Side-chain changes in a minibinder for a Hymenobacter redoxin domain-containing protein

The target is a redoxin domain-containing protein from Hymenobacter, possibly a single domain of it, with the sequence: MKFTFSLFLFAWTICSCSTQRENTYEENLAICTKKLGHYPKGIDSSSIEGAEARYQFKEQIRECMKGSMGPALTVRTYGGDSVNTLPTQGKAMILFFWLVFPDGSAEAEKADLAIFSAMNALCQKHSQSVDFIGFPFNDSSTTRRYLQAHPLIFPQVYDKKITSNKHIALTQDGTACVIFINTQGRVVKIRSGSPTSEKQIIESYSPIIQACIDNKLYSD

The starting minibinder is: MKVIKAYNKYGDVKPVALKKDGKLKFLSYISKLSSLDKKDYKDVTEKDVERVLKKMPDIVEAEIIEV

Backbone model:
Amino acid sequence: MKFTFSLFLFAWTICSCSTQRENTYEENLAICTKKLGHYPKGIDSSSIEGAEARYQFKEQIRECMKGSMGPALTVRTYGGDSVNTLPTQGKAMILFFWLVFPDGSAEAEKADLAIFSAMNALCQKHSQSVDFIGFPFNDSSTTRRYLQAHPLIFPQVYDKKITSNKHIALTQDGTACVIFINTQGRVVKIRSGSPTSEKQIIESYSPIIQACIDNKLYSD
Amino acid sequence: MKVIKAYNKYGDVKPVALKKDGKLKFLSYISKLSSLDKKDYKDVTEKDVERVLKKMPDIVEAEIIEV
């Protein structure tokens, strides 16, 4: 009786010690946001110093998110299929959040087309090792028209709940933002903004994508 | 209107527009300039570029562009 009770307790203790749950992306986002607190008090939020403080706060959250599990979403696409945002075994995942302004300035359109072209080139180059998913913030009619004229060669999310609220929460900036996820489903980098030429975008993103493929943490 | 095209060490462009009240508006991406109501903004000058470079340690290069 005493020996049997001791064996039961030992086995129960071993099972308890072996369990450890990974935080979700959203849980880590909350932890990172709480850990970093808020803007420094006493800075005029409309000043350049206030703008810098807001920008650095968001960048610090994005840095804190490195190593987190990526967003675990099942989303419907404009192609009619459903896709998962966590990578399947053996492939990295790139989540590309975008918004365009049709009839915007020539400078804006040039930048939008450059990143579309760069993302297509990277998707094509890494098709065996990396999956890409786009998250348009535009309404569905604008998205369909723009993609008809300027195709992206990877799936685009059609879920309004995702594009209206969760994209902003996931990226802290909404657009233009990229989440780079390695083959283990871990965030390697979150980039807000981009260069404005195709060549510079490819050069900037290629080493991050390679780190995702190689299942390494990326260091700037 | 004239805005600042600011670059960080990764080559990312962070546009900066000047409001008529003298305050700078920082944007996350160049195409977001298309969301601005131009009547609320005025042209940046080289003095504004100097302010950005001095006050924004993440910014390593900046230039004025027309949009």

All structures and binding outcomes described here are computed predictions, not measurements.

The first step changes the binder by K14L, and the predicted outcome for binding is an improvement. The binder's Lys14 lies on the second strand, against the target's Tyr55, and hydrogen-bonds to the backbone of target Ser192. Leucine gives up that bond but stays against Tyr55, suggesting that a nonpolar side chain suits this aromatic neighbour. K14L enters the parent sequence, the best design so far, on which each new variant is built and judged.

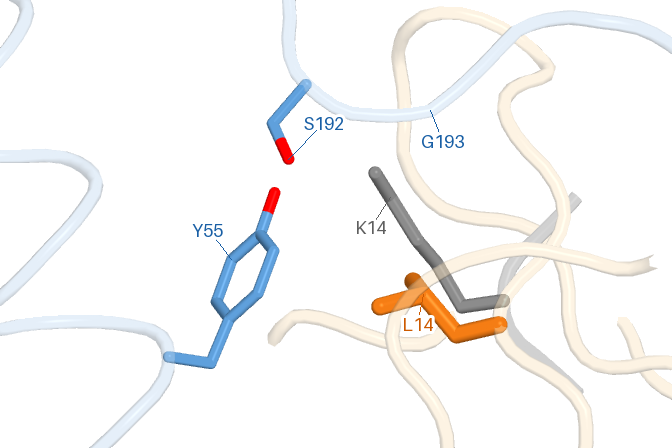
K14L is shown with target Tyr55, Ser192 and Gly193, with the old side chain gray, the new one orange and target residues blue. Here and below, any dashes link polar atoms that lie close in one sampled model; the text counts only contacts that most of the models share.

The interaction between the target and the K5R variant is predicted to suffer greatly. On the binder's first strand, Lys5 forms a salt bridge with target Glu107 and both touches and hydrogen-bonds to target Thr196. Arginine preserves the charge, but the variant has no reliable placement, so its contacts cannot explain the result. Lysine stays.

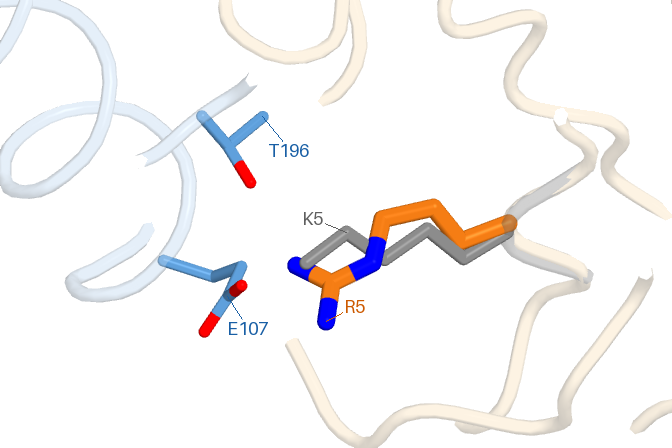
K5R is laid onto the earlier design's pose beside target Glu107 and Thr196.

Relative to the parent sequence, D58S is computed to bind better. The binder's loop residue Asp58 meets target Glu52, Tyr55 and Gln56, placing its negative charge close to that of Glu52. Serine keeps the hydrogen bond to Gln56 and the contact with Tyr55, and bonds to Glu52 through both side chain and backbone. Trading repulsion for hydrogen bonding probably accounts for the gain, and D58S is carried forward.

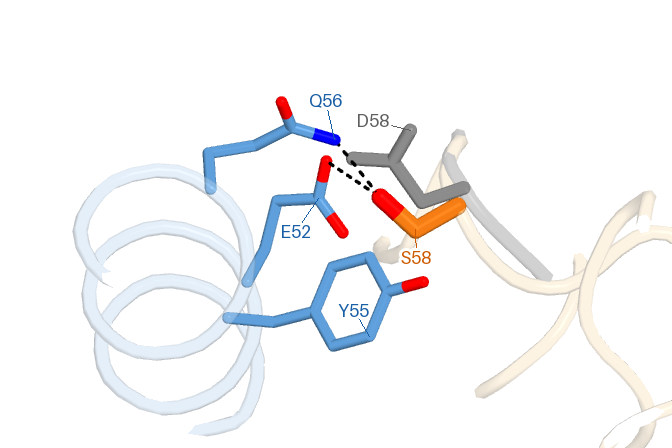
D58S is shown with target Glu52, Tyr55 and Gln56.

K5R is next made in the updated parent sequence, and the expected outcome is a steep decline. Arginine retains the salt bridge to target Glu107 but loses lysine's contacts with target Thr196, while the binder's Tyr10 loses a hydrogen bond to target Glu59. These losses may contribute, though they hardly explain so large an effect. The change is dropped.

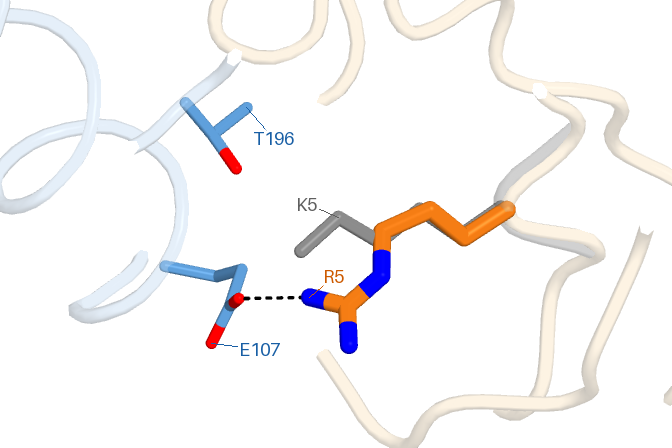
K5R is shown with target Glu107 and Thr196.

The modelled interaction suffers badly in the variant combining Y10F, P57V and S58L, all in binder loops. Phenylalanine still rests against target Arg191 and Asp220, but lacks the hydroxyl of Tyr10 and makes none of its hydrogen bonds to target Glu59, Lys189 and Asp220. Where Pro57 touched target Glu52, valine forms a backbone hydrogen bond, while Leu58 loses serine's bonds to target Glu52 and Gln56. The lost polar contacts are a plausible cause, but no single change can be blamed, and none is kept.

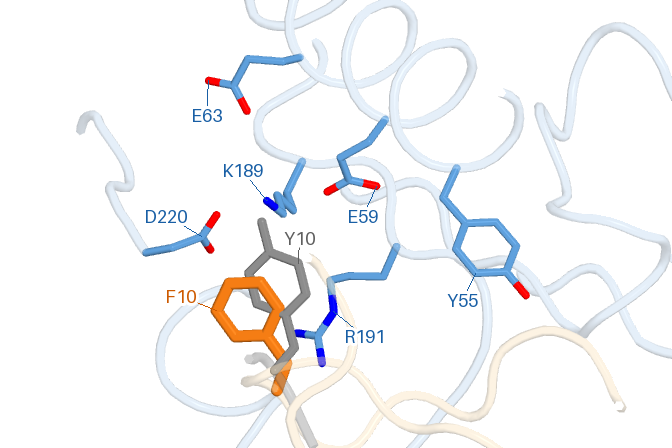
Y10F is shown with target Tyr55, Glu59, Glu63, Lys189, Arg191 and Asp220.

Against the parent sequence, S34Q is predicted to bind worse. Ser34, in the binder's first helix, touches target Phe101 and Gly104 and hydrogen-bonds to the backbone of target Ser105. Glutamine keeps these contacts and adds others with target Ser105 and Ala108, although the binder's Ser35 leaves Phe101. The added contacts bring no benefit, perhaps because the longer side chain unsettles the helix. Serine is retained.

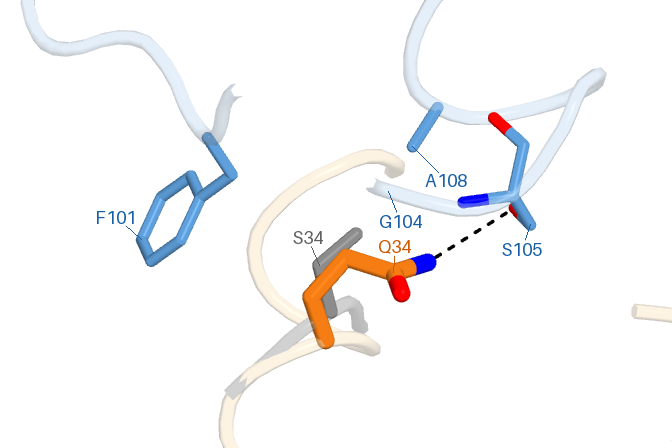
S34Q is shown with target Phe101, Gly104, Ser105 and Ala108.

The next change is V13H, and the computed outcome is a decline. The binder's loop residue Val13 pairs backbone to backbone with target Ser194 and lies against target Thr196. Histidine does both and adds a hydrogen bond to the Ser194 backbone, but the binder's Leu14 leaves target Tyr55 and its Ile30 shifts. A larger, polar side chain may disturb its neighbours here, and valine stays.

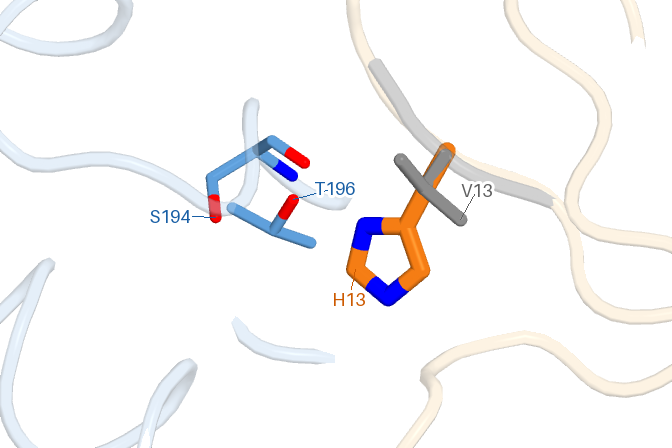
V13H is shown with target Ser194 and Thr196.

The target's interaction with the Y29P variant is expected to suffer. Tyr29, in the loop before the binder's first helix, touches target Thr175, whereas proline meets target Phe101. The binder shifts, its Lys5 leaving target Thr196 and its Asn8 losing a hydrogen bond to target Tyr55. Proline's constrained backbone may distort the loop, and the change is discarded.

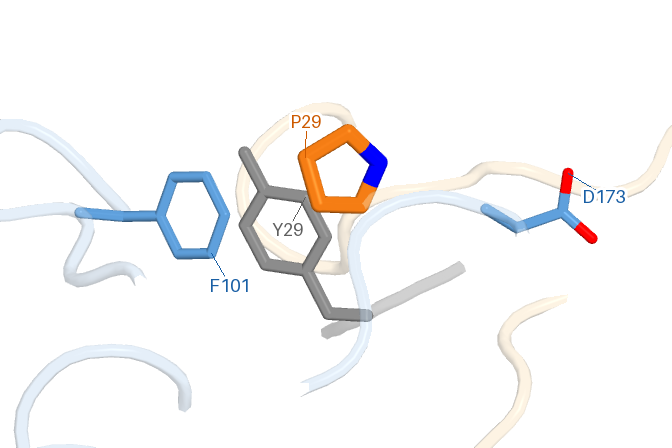
Y29P is shown with target Phe101 and Asp173, the old binder laid onto the new pose.

Compared with the parent sequence, S58H is modelled as a weaker binder. Histidine still hydrogen-bonds to target Glu52 and touches target Tyr55, but loses serine's backbone bond to Glu52 and its bond to target Gln56. The binder's Leu14 also leaves Tyr55. The site seems to prefer a small, neutral hydrogen-bonding residue, so Ser58 remains.

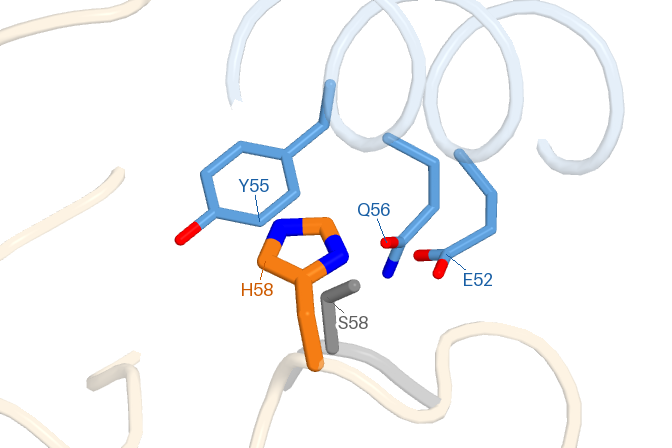
S58H is shown with target Glu52, Tyr55 and Gln56.

The binder then receives D12Y, F26L and S31L together, and the predicted outcome is a decline. Tyr12 forfeits the loop aspartate's salt bridge to target Arg191 and only grazes target Gly193 and Ser194. On the third strand, Leu26 keeps phenylalanine's contact with target Ala51 but not with Ile48. In the first helix, Leu31 finds no steady partner where serine touched target Ala108 and hydrogen-bonded to target Asp112. The binder moves, breaking its Val13 backbone bond to target Ser194. The effects cannot be separated, and all three changes are dropped.

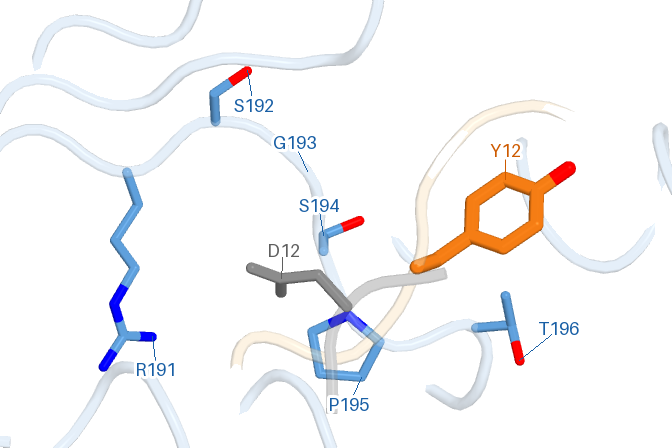
D12Y is shown with target Arg191, Ser192, Gly193, Ser194, Pro195 and Thr196.

The computed interaction with the Y29F variant is essentially unaffected. Phenylalanine keeps tyrosine's contact with target Thr175 and also reaches target Leu99, Phe101 and Ala176. The hydroxyl appears dispensable here, but the wider nonpolar contact earns nothing, and the parent sequence keeps Tyr29.

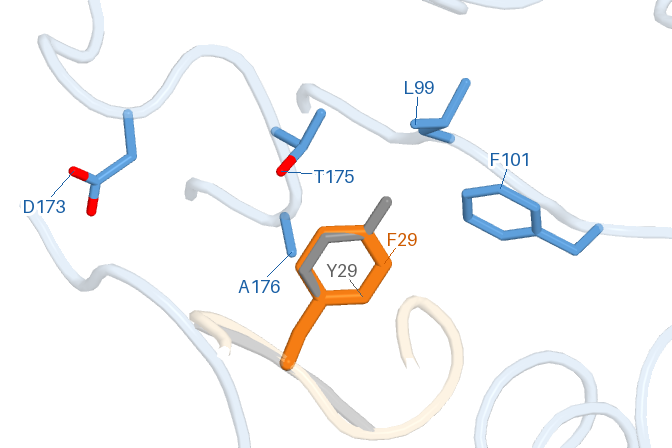
Y29F is shown with target Leu99, Phe101, Asp173, Thr175 and Ala176.

Set beside the parent sequence, the combination of Y10Q, L14A and S58P is predicted to bind far worse. It removes the binder's Tyr10 ring from target Arg191, shortens the side chain facing target Tyr55, and replaces a serine bonded to target Glu52 and Gln56 with proline, which cannot donate a hydrogen bond. No dependable arrangement of the complex emerges, so the cause is unresolved. None of the changes is kept.

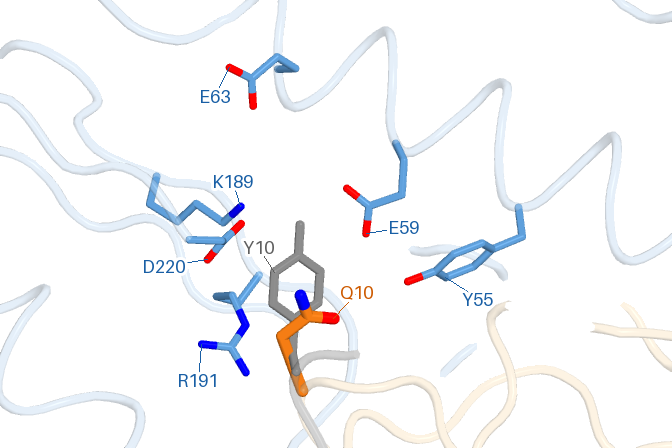
Y10Q is shown with target Tyr55, Glu59, Glu63, Lys189, Arg191 and Asp220.

The following step makes S28R, and the expected outcome for binding is a decline. The binder's loop residue Ser28 hydrogen-bonds to target Asp173. Despite its complementary charge, arginine merely lies against that aspartate without a salt bridge, possibly because it is too long for so close a partner. Serine is retained.

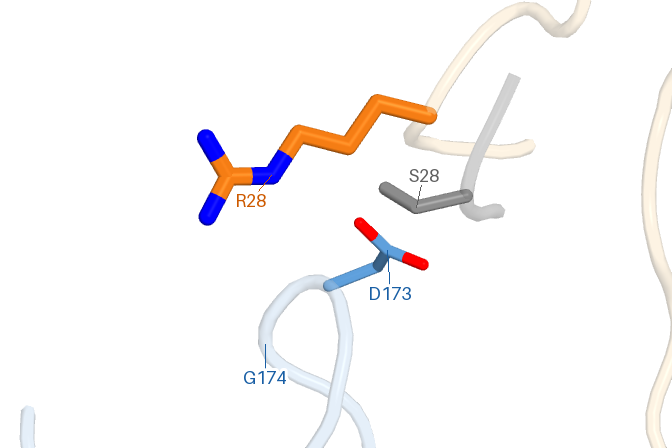
S28R is shown with target Asp173 and Gly174, the old binder laid onto the new pose.

The interaction between the target and the L14N variant is predicted to suffer. Asparagine scarcely reaches target Tyr55, against which leucine rested, and the binder's Phe26 loses contact with target Ile48. Leucine, which stays, has now outperformed both a charged and a neutral polar residue, supporting a preference for nonpolar contact at this position.

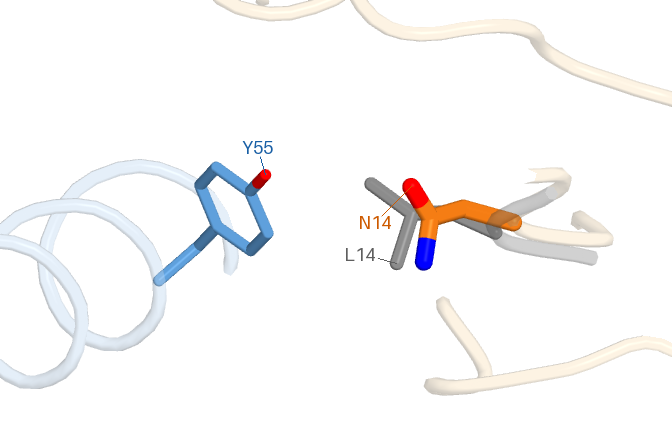
L14N is shown with target Tyr55.

Relative to the parent sequence, V13Q is computed to bind less well. Glutamine preserves valine's backbone bond to target Ser194 and its contact with target Thr196. Elsewhere, the binder's Tyr10 and Ser34 lose hydrogen bonds to target Glu59 and Ser105, respectively. As with histidine, the local contacts do not explain the result, which may reflect a poorer fit for larger polar residues. Valine remains.

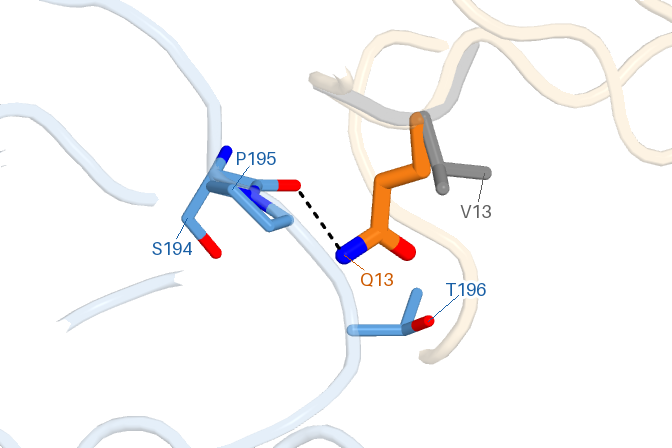
V13Q is shown with target Ser194, Pro195 and Thr196.

The binder is next changed by Y10S, and the modelled outcome is a severe decline. Serine loses tyrosine's hydrogen bonds to target Glu59, Lys189 and Asp220, and only brushes target Arg191, Pro195 and Ser204 as the binder shifts. A hydroxyl alone is evidently insufficient, probably because the ring both supplies contact surface and carries the hydroxyl to its partners. Tyr10 is kept.

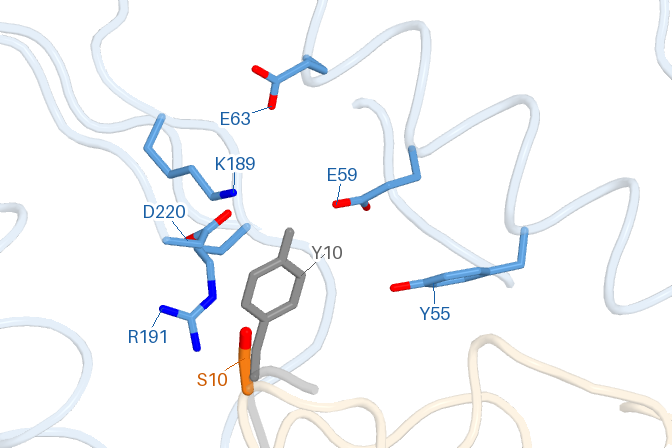
Y10S is shown with target Tyr55, Glu59, Glu63, Lys189, Arg191 and Asp220.

The interaction with the variant carrying K5R, P15A and Y29N is predicted to benefit. Arg5 again keeps the salt bridge to target Glu107 and leaves target Thr196. On the second strand, Ala15 meets target Tyr55, where proline had no steady contact. Asn29 gives up target Thr175 and lightly touches target Asp173 and Gly174. The binder settles differently, with its Tyr7 against Thr196 and its Phe26 and Ile30 bonded backbone to backbone with target Ser46 and Asp173, respectively. This arrangement may offset the cost K5R carried alone, but no one change can be credited. All three enter the parent sequence.

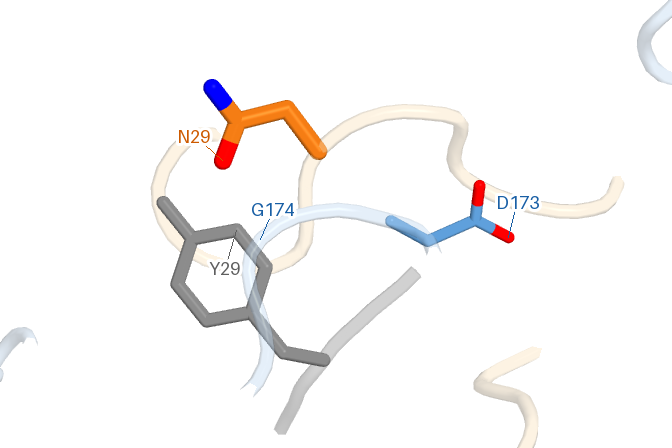
Y29N is shown with target Asp173 and Gly174, the old binder laid onto the new pose.

Against this parent sequence, the combination of L27R, S31N and K55N is expected to bind far worse. Before the changes, the binder's loop residue Leu27 only grazes target Arg54 and Asp173, Ser31 touches target Phe101, and Lys55, in the second helix, just reaches target Ile48. The variant cannot be placed with confidence, and these modest contacts do not explain so large a loss. The changes are discarded.

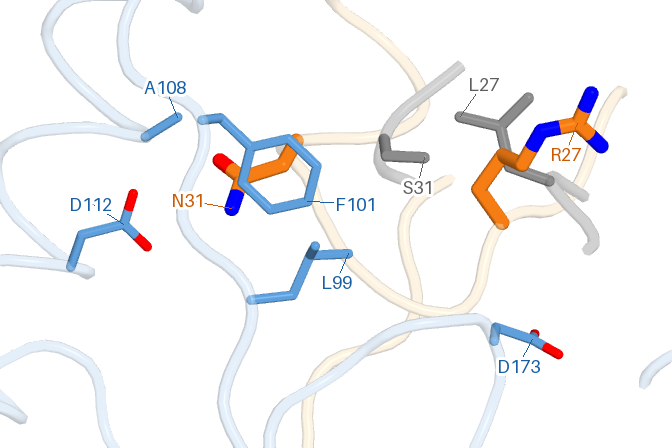
S31N and L27R are laid onto the earlier design's pose beside target Leu99, Phe101, Ala108, Asp112 and Asp173.

The best design overall carries K5R, K14L, P15A, Y29N and D58S. Its interface is modelled with confidence, and it is predicted to bind far better than the starting design. Its sequence is: MKVIRAYNKYGDVLAVALKKDGKLKFLSNISKLSSLDKKDYKDVTEKDVERVLKKMPSIVEAEIIEV

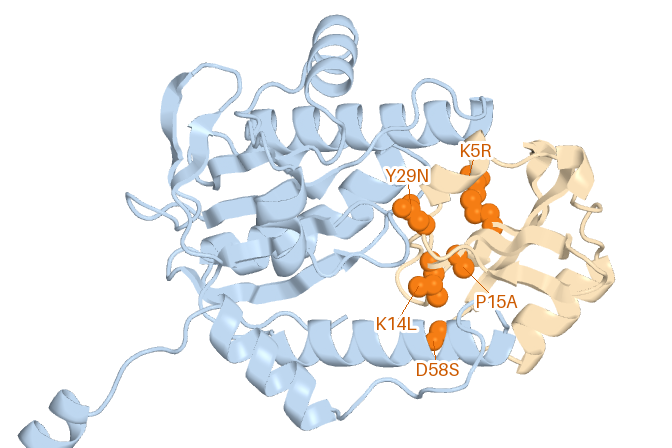
The final complex is shown with the target pale blue, the binder pale orange and side chains that differ from the start as orange spheres.

For this target, the predictions favor tyrosine at binder position 10, resting on target Arg191 and bonding to target Glu59, Lys189 and Asp220. They favor leucine at position 14 against target Tyr55, small neutral serine at 58 beside target Glu52 and Gln56, and compact valine at 13, whose backbone pairs with target Ser194. The best model also has the binder's Asp12 and Arg5 bridging target Arg191 and Glu107, its Phe26 and Met56 covering target Ile48 and Ala51, and its Ile30 against target Phe101, though the value of these contacts is not isolated. Arginine at position 5 is favored only in the company of Ala15 and Asn29. The predictions argue against shortening the binder's Tyr10, placing a negative charge beside target Glu52, putting proline at binder position 29, and introducing larger polar residues at binder positions 13, 28, 34 and 58, even where they add contacts.